Designing a nanobody against a bacterial Bro-N domain-containing protein

The surface this nanobody covers is a largely hydrophobic patch of a bacterial Bro-N domain-containing protein, built from helices, loops and a strand, with charged residues at its rim. All structures and binding effects here are computed, and none is measured.

Target: MDTHLAVFEGKQIRKLMHHGEWWFSVTDICTVLTESPDGGAYWRKLKQRLLEEGSQVVTFCHGLKLEASDGKKYETDCANTEGVFRIIQSIP

Starting nanobody: EVQLVESGGGLVQAGGSLRLFCAASGFTVSRYAMAWLRQAPGKRREWVALIFRNGLELYADSVKDRFTISRDNAKNTVSLQMNSLKPEDTAIYFCARVGGREGILWGQGTQVTVSS

This is the structural model for those sequences.
Amino acid sequence: MDTHLAVFEGKQIRKLMHHGEWWFSVTDICTVLTESPDGGAYWRKLKQRLLEEGSQVVTFCHGLKLEASDGKKYETDCANTEGVFRIIQSIP
Amino acid sequence: EVQLVESGGGLVQAGGSLRLFCAASGFTVSRYAMAWLRQAPGKRREWVALIFRNGLELYADSVKDRFTISRDNAKNTVSLQMNSLKPEDTAIYFCARVGGREGILWGQGTQVTVSS
């Protein structure tokens, strides 16, 4: 179990150590950044828009297994710190 | 009207320290992700540090362990403590509000110059 939480004020961003650096759940980032009730839906729309525009931002995302609230691990789009910054810069 | 005003920039010798401040008006800083970015001459604007609404801090690798972003909710300000400064840190530093529906709100920037 390598999944860790960055928690403050009841909001959580899952992270894990992967190849020597921290990687963060993109959907959790979207949830905390936008206060969206469904960060996954938000990310899916943003990701589709970025791909349609030919943006290279999505290439900074990697599927990594993270523990969900049910205790099971699911493949989740994750980004390292640079990738997170690039995603944030792409939010309209 | 919403506004960000940066201050605290200046000339400092390599190895020195400087603290930048960002005063926000027209909104509450604790309700948004707040960030510092910088732009060196001839380069693209790059992210330096970000503080999320939940208090999580992210830093670019180039400044990690040297810079600290902070938020003062009572004064409605964000600050950037910069230690162990290098000539490569020379740039205009911008405060930003992230996550608003109007897009990213920028300040006018404050110049930081690090001499060798």
């Amino acid at each position: 179990m390598d999944t860790h939480l960055a928690v403050f004020e009841g909001k959580q961003i899952r992270k894990l150590m992967h190849h020597g650096e921290w990687w963060f759940s993109v959907t959790d980032i979207c949830t905390v950044l936008t206060e969206s009730p469904d960060g996954g839906a938000y990310w899916r729309k943003l990701k589709q828009r970025l791909l349609e525009e030919g943006s290279q931002v999505v290439t900074f995302c990697h599927g990594l297994k993270l523990e969900a609230s049910d205790g099971k691990k699911y493949e989740t789009d994750c980004a390292n710190t640079e990738g997170v910054f690039r995603i944030i810069q792409s939010i309209p | 009207e919403v506004q960000l005003v940066e201050s605290g920039g200046g000339l400092v010798q390599a190895g020195g320290s400087l603290r930048l401040f960002c005063a926000a008006s027209g909104f509450t800083v604790s309700r948004y992700a707040m960030a510092w970015l910088r732009q060196a001459p001839g380069k693209r604007r790059e992210w330096v540090a970000l503080i999320f609404r939940n208090g999580l801090e992210l830093y670019a690798d180039s400044v990690k362990d040297r810079f600290t972003i902070s938020r003062d909710n009572a004064k409605n300000t964000v600050s950037l403590q910069m230690n162990s400064l290098k000539p490569e840190d020379t740039a205009i530093y911008f405060c930003a509000r992230v996550g608003g529906r109007e897009g990213i709100l920028w300040g006018q920037g404050t110049q930081v110059t690090v001499s060798s």

Numbering is sequential along each chain rather than by an antibody scheme. Mutations are always in the binder, and each mutant is compared with the reference, the best design so far.

1. Problem: Briefly, V98->T and binding? Solution: It is predicted to impair it. V98, in CDR3, rests against target I88, whereas the mutant cannot be placed reliably. Threonine swaps a methyl for a hydroxyl, which probably suits this nonpolar neighbor poorly. Valine stays.

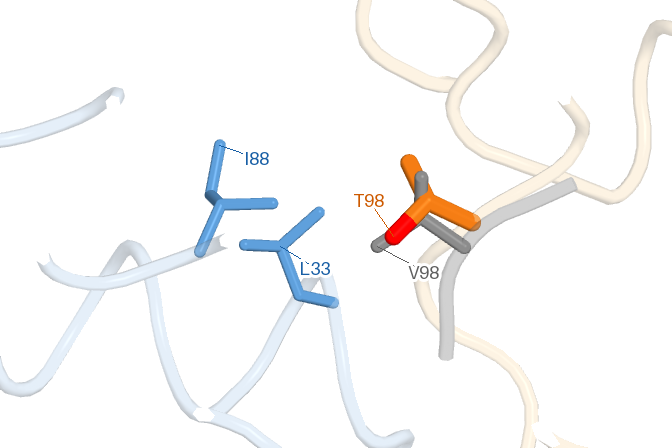
V98->T near target L33 and I88, with the old side chain gray, the new one orange and target residues blue. Only one of the repeated predictions is pictured each time, with dashes for its possible hydrogen bonds; the discussion ignores those that don't recur across predictions.

2. Problem: Could you estimate whether F52->Y with L56->E strengthens, weakens or preserves binding? Solution: It weakens it greatly, by this estimate. In CDR2, F52 nestles among target I13, I29, V32, L33 and I88, and L56 covers target I13. The mutant's binding geometry is uncertain. Either polar group could be costly on this oily surface, and both are dropped.

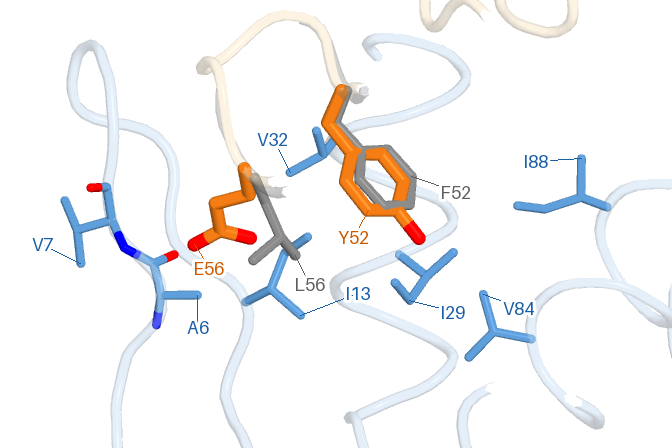
F52->Y and L56->E, laid onto the earlier pose, near target I13, I29, V32 and I88.

3. Problem: May I ask whether the N54->L mutant binds less or more avidly than the reference? Solution: About equally, as modelled. Leucine keeps this CDR2 position against target F8 and K11 but gives up the hydrogen bond to the K11 backbone. Nonpolar contact may offset that loss. N54 stays.

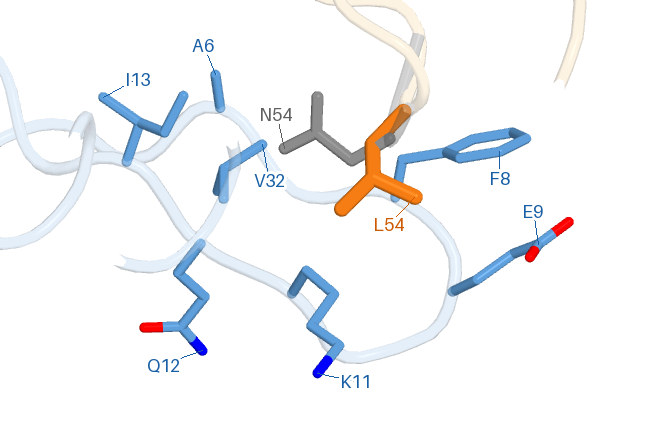
N54->L near target F8, K11 and I13.

4. Problem: Briefly, R53->S plus G100->L and binding? Solution: A large improvement is predicted. R53, in CDR2, hydrogen-bonds to the backbone of target T31 and V32 and contacts E35, but sits near the positive target K11. Serine sheds both the bonds and the repulsion. In CDR3, G100 only grazes target P92, whereas leucine lies against target C30, L33, T34, Y42 and I91. Either change could contribute, and the pair becomes the reference.

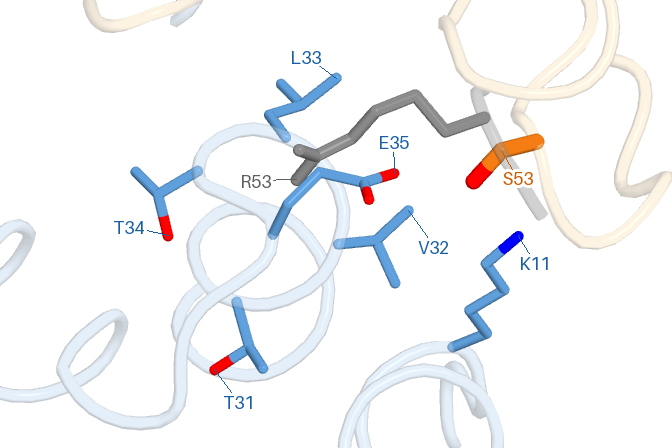
R53->S near target K11, T31, V32 and E35.

5. Problem: What is your best estimate of how V98->I affects binding? Solution: It strengthens it, by this estimate. In the current reference, valine only brushes target L33 and I88. Isoleucine settles against I88, its extra carbon probably closing a gap without adding polarity. I98 is carried forward.

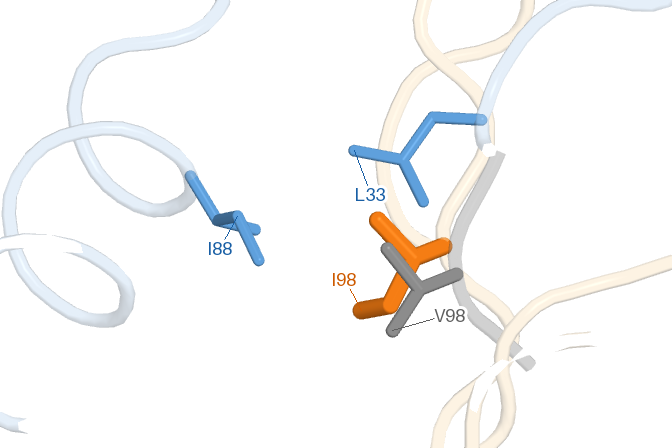
V98->I near target L33 and I88.

6. Problem: Does the mutant with L58->F and Y59->N bind less or more avidly than the reference? Solution: Far less avidly, as modelled. In CDR2, phenylalanine keeps the leucine's contacts with target F24, V84 and F85 and adds T81, while position 59 stays peripheral. The L100 backbone loses a hydrogen bond to target Y42. The local contacts do not explain so large a drop, and neither mutation is kept.

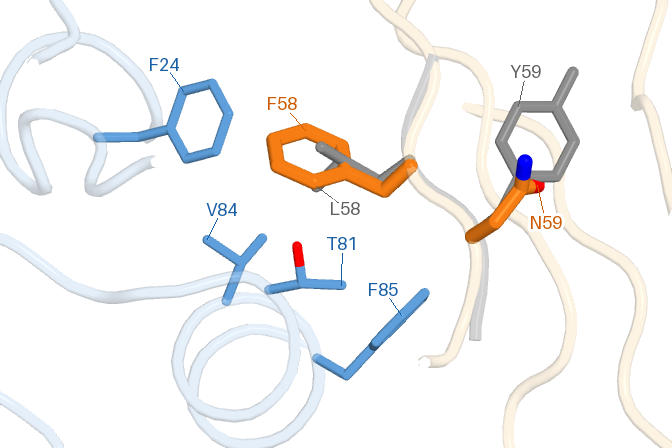
L58->F and Y59->N near target F24, T81, V84 and F85.

7. Problem: Briefly, I98->L plus L100->S and binding? Solution: Severe impairment is predicted. Position 98 shifts from target I88 to L33, and serine abandons the packing around target Y42 and I91. G99 gains a backbone hydrogen bond to target L33, but binder R31 loses its salt bridge to target E35, and framework W47 its hydrogen bond to target Q89. Lost hydrophobic burial is a plausible cause, though the mutations are not separated. Both are dropped.

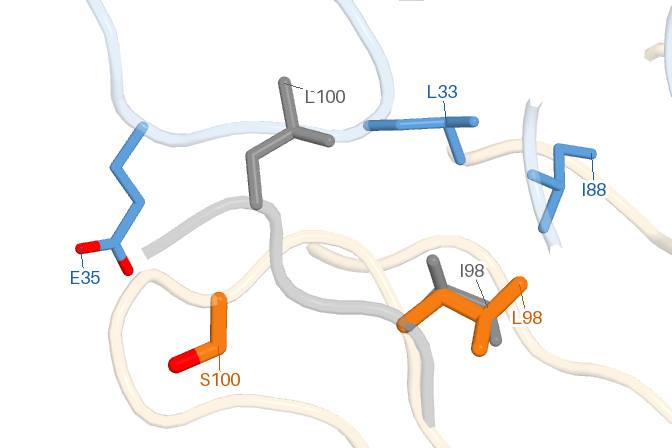
L100->S and I98->L near target L33, E35 and I88, with the old binder laid onto the new pose.

8. Problem: Could you estimate whether N54->E strengthens, weakens or preserves binding? Solution: It weakens it greatly, by this estimate. The hydrogen bond to the target K11 backbone gives way to contacts with target K11, I13 and V32. Leucine loses that bond harmlessly, so the likelier cost is a charge among nonpolar groups, with no salt bridge to compensate. N54 stays.

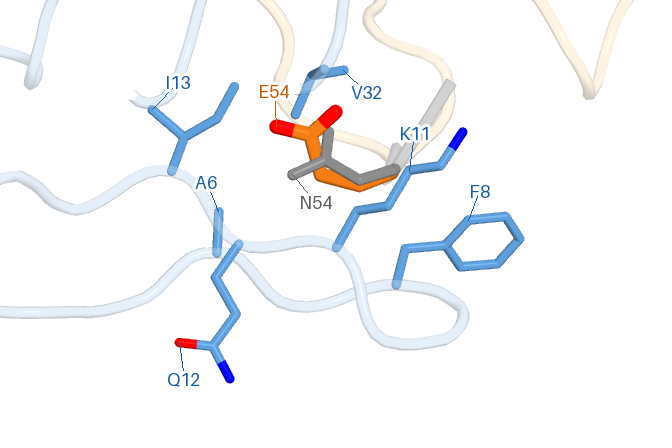
N54->E near target K11, I13 and V32.

9. Problem: May I ask how avidly the mutant with A33->K and R101->W binds, relative to the reference? Solution: Far less avidly, as modelled. Binder A33, in CDR1, skims target L33, and R101, in CDR3, forms a salt bridge with target D38. No dependable pose emerges for the mutant. Crowding by lysine or loss of the bridge could be responsible, and neither mutation is kept.

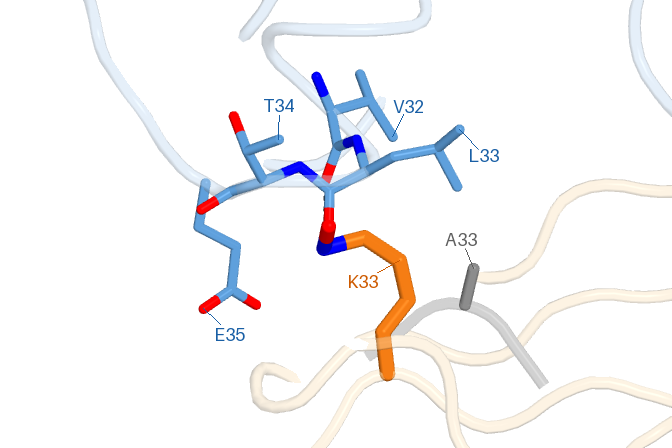
A33->K near target V32, L33, T34 and E35.

10. Problem: Briefly, F52->V and binding? Solution: It is predicted to impair it badly. The ring spans target I13, I29, V32 and L33, while valine reaches only V32. Although N54 picks up target I13, the smaller side chain probably leaves the hollow underfilled. F52 stays.

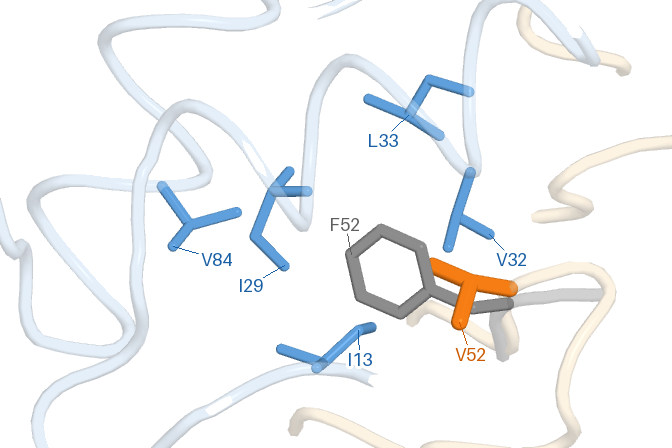
F52->V near target I13, I29, V32 and L33.

11. Problem: What is your best estimate of how G99->H affects binding? Solution: It strengthens it, by this estimate. The CDR3 glycine hardly meets target I91, whereas histidine lies against target T34 and E35 and hydrogen-bonds to the T34 backbone. L100 also gains a backbone hydrogen bond to target L33, and R101 contacts target Y42, suggesting a better-seated loop. This mutant becomes the reference.

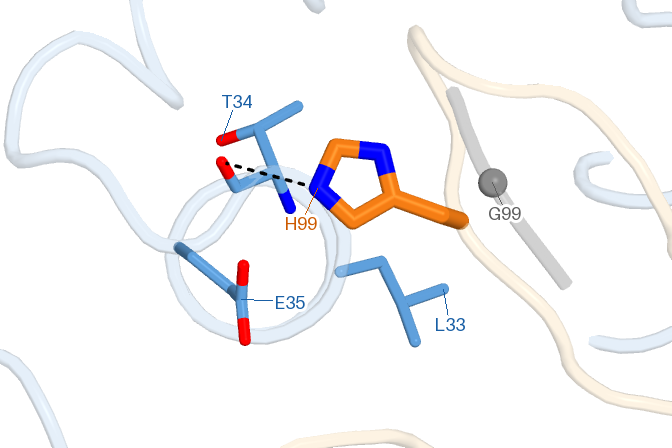
G99->H near target L33, T34 and E35.

12. Problem: Does the G55->D mutant bind less or more avidly than the reference? Solution: About equally, as modelled. Neither residue makes lasting contact with the target from this CDR2 position, so the charge presumably stays in water. G55 is retained.

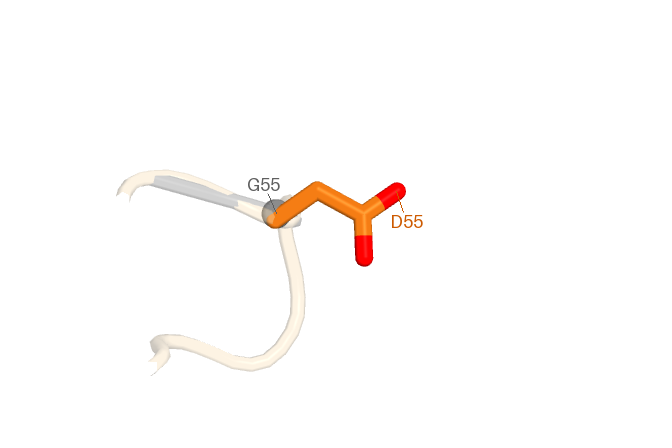
G55->D, with no target residue close enough to draw.

13. Problem: Briefly, L58->P and binding? Solution: Heavy impairment is predicted. Leucine covers target F24, T81, V84 and F85, but proline keeps only T81. N54 gains target I13, while W47 loses its hydrogen bond to target Q89. Proline probably lacks the reach and may distort the backbone. L58 stays.

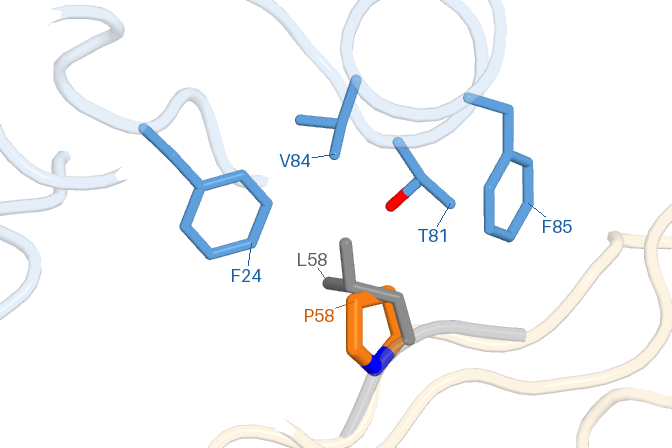
L58->P near target F24, T81, V84 and F85.

14. Problem: Could you estimate whether L56->V strengthens, weakens or preserves binding? Solution: It weakens it, by this estimate. Leucine now bridges target I13 and F24, and valine holds only I13. Length appears to matter as well as hydrophobicity, so L56 stays.

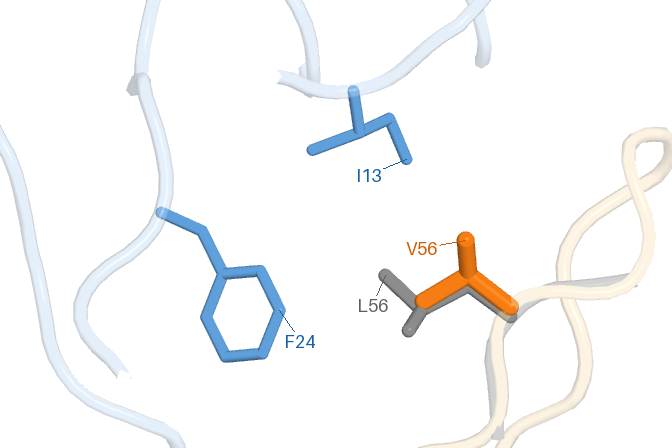
L56->V near target I13 and F24.

15. Problem: May I ask whether the L100->R mutant binds less or more avidly than the reference? Solution: Far less avidly, as modelled. Arginine keeps target T34 and I91 but loses C30, L33 and Y42, along with the backbone hydrogen bonds. H99 slips off target T34 and E35, and N54 trades its hydrogen bond for contact with target F8. A long, charged side chain seems ill suited to this mostly nonpolar site. L100 stays.

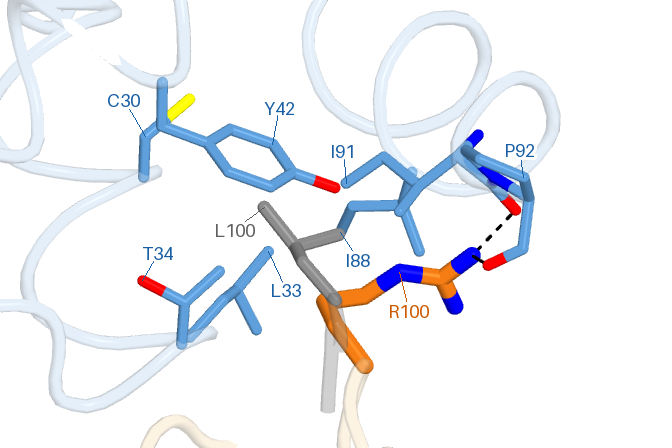
L100->R near target C30, L33, T34, Y42 and I91.

16. Problem: Briefly, S53->D plus L58->F and binding? Solution: A large loss is predicted. Serine scarcely reaches target V32, while aspartate forms a salt bridge with target K11 but approaches the negative target E35. Phenylalanine touches the same residues as leucine. The W47 bond to target Q89 and the R101 bridge to target D38 disappear. Both L58->F mutants fare badly, casting suspicion on the ring, but it is never tested alone. The reference stands.

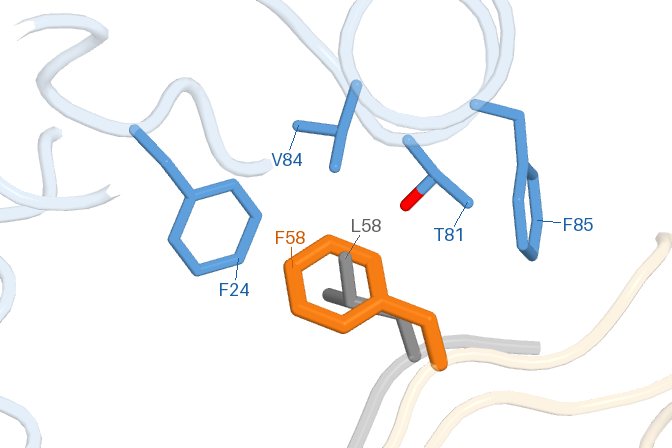
L58->F near target F24, T81, V84 and F85.

17. Problem: What is your best estimate of how Y59->H affects binding? Solution: It preserves it, by this estimate. Either ring has only glancing contact with target T81 and F85, so little seems at stake. Y59 is retained.

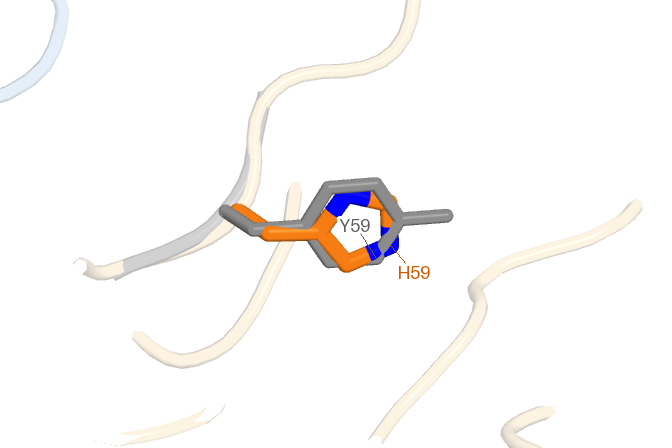
Y59->H, with no target residue close enough to draw.

18. Problem: Does the mutant with L50->I and Y59->F bind less or more avidly than the reference? Solution: About equally, as modelled. In CDR2, isoleucine meets target F85 as leucine does, and position 59 remains marginal. N54 gains contact with target K11 and I13 while L58 loses target F85, shifts that may cancel. Neither mutation is kept.

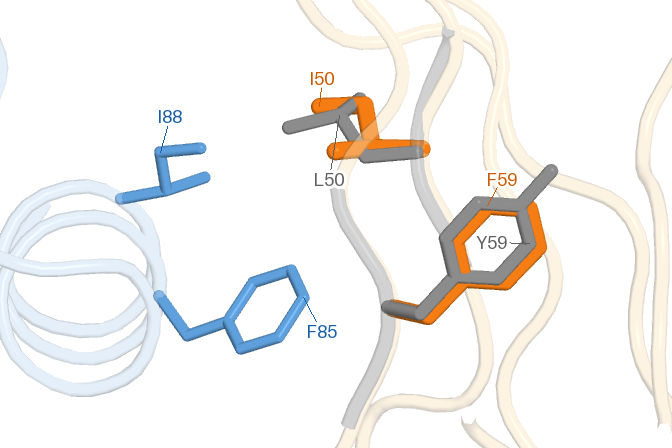
L50->I and Y59->F near target F85 and I88.

The best design carries R53->S, V98->I, G99->H and G100->L. It has a confidently modelled interface and is predicted to bind far better than the starting nanobody.

Final nanobody: EVQLVESGGGLVQAGGSLRLFCAASGFTVSRYAMAWLRQAPGKRREWVALIFSNGLELYADSVKDRFTISRDNAKNTVSLQMNSLKPEDTAIYFCARIHLREGILWGQGTQVTVSS

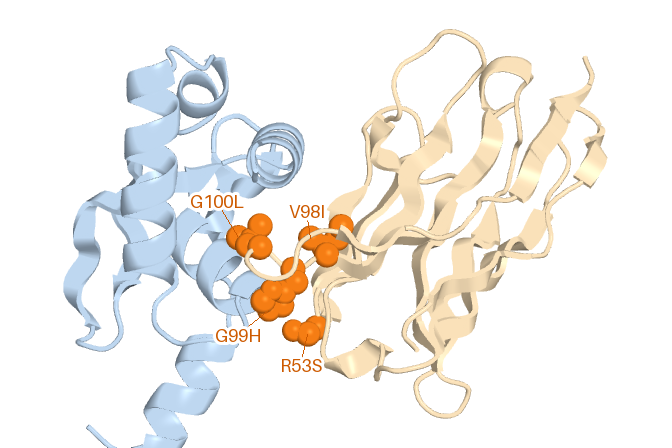
The final complex, with the target pale blue, the binder pale orange and side chains that differ from the start as orange spheres.

For this target, the predictions favor well-fitted hydrophobic side chains: F52 among target I13, I29, V32 and L33, L56 and L58 reaching target F24, I98 on target I88, and L100 between target L33, Y42 and I91. W47 and L50 cover target F85 in the final model.

At the rim, they favor H99 against target T34 and E35 and an uncharged residue at 54. The best design also has a small, neutral S53 and pairs R101 with target D38, though neither is tested alone. Position 55 tolerates aspartate, and 59 tolerates other rings.

The predictions argue against shortening 52 or 56, proline or possibly phenylalanine at 58, a polar residue at 98, glutamate at 54 and arginine at 100.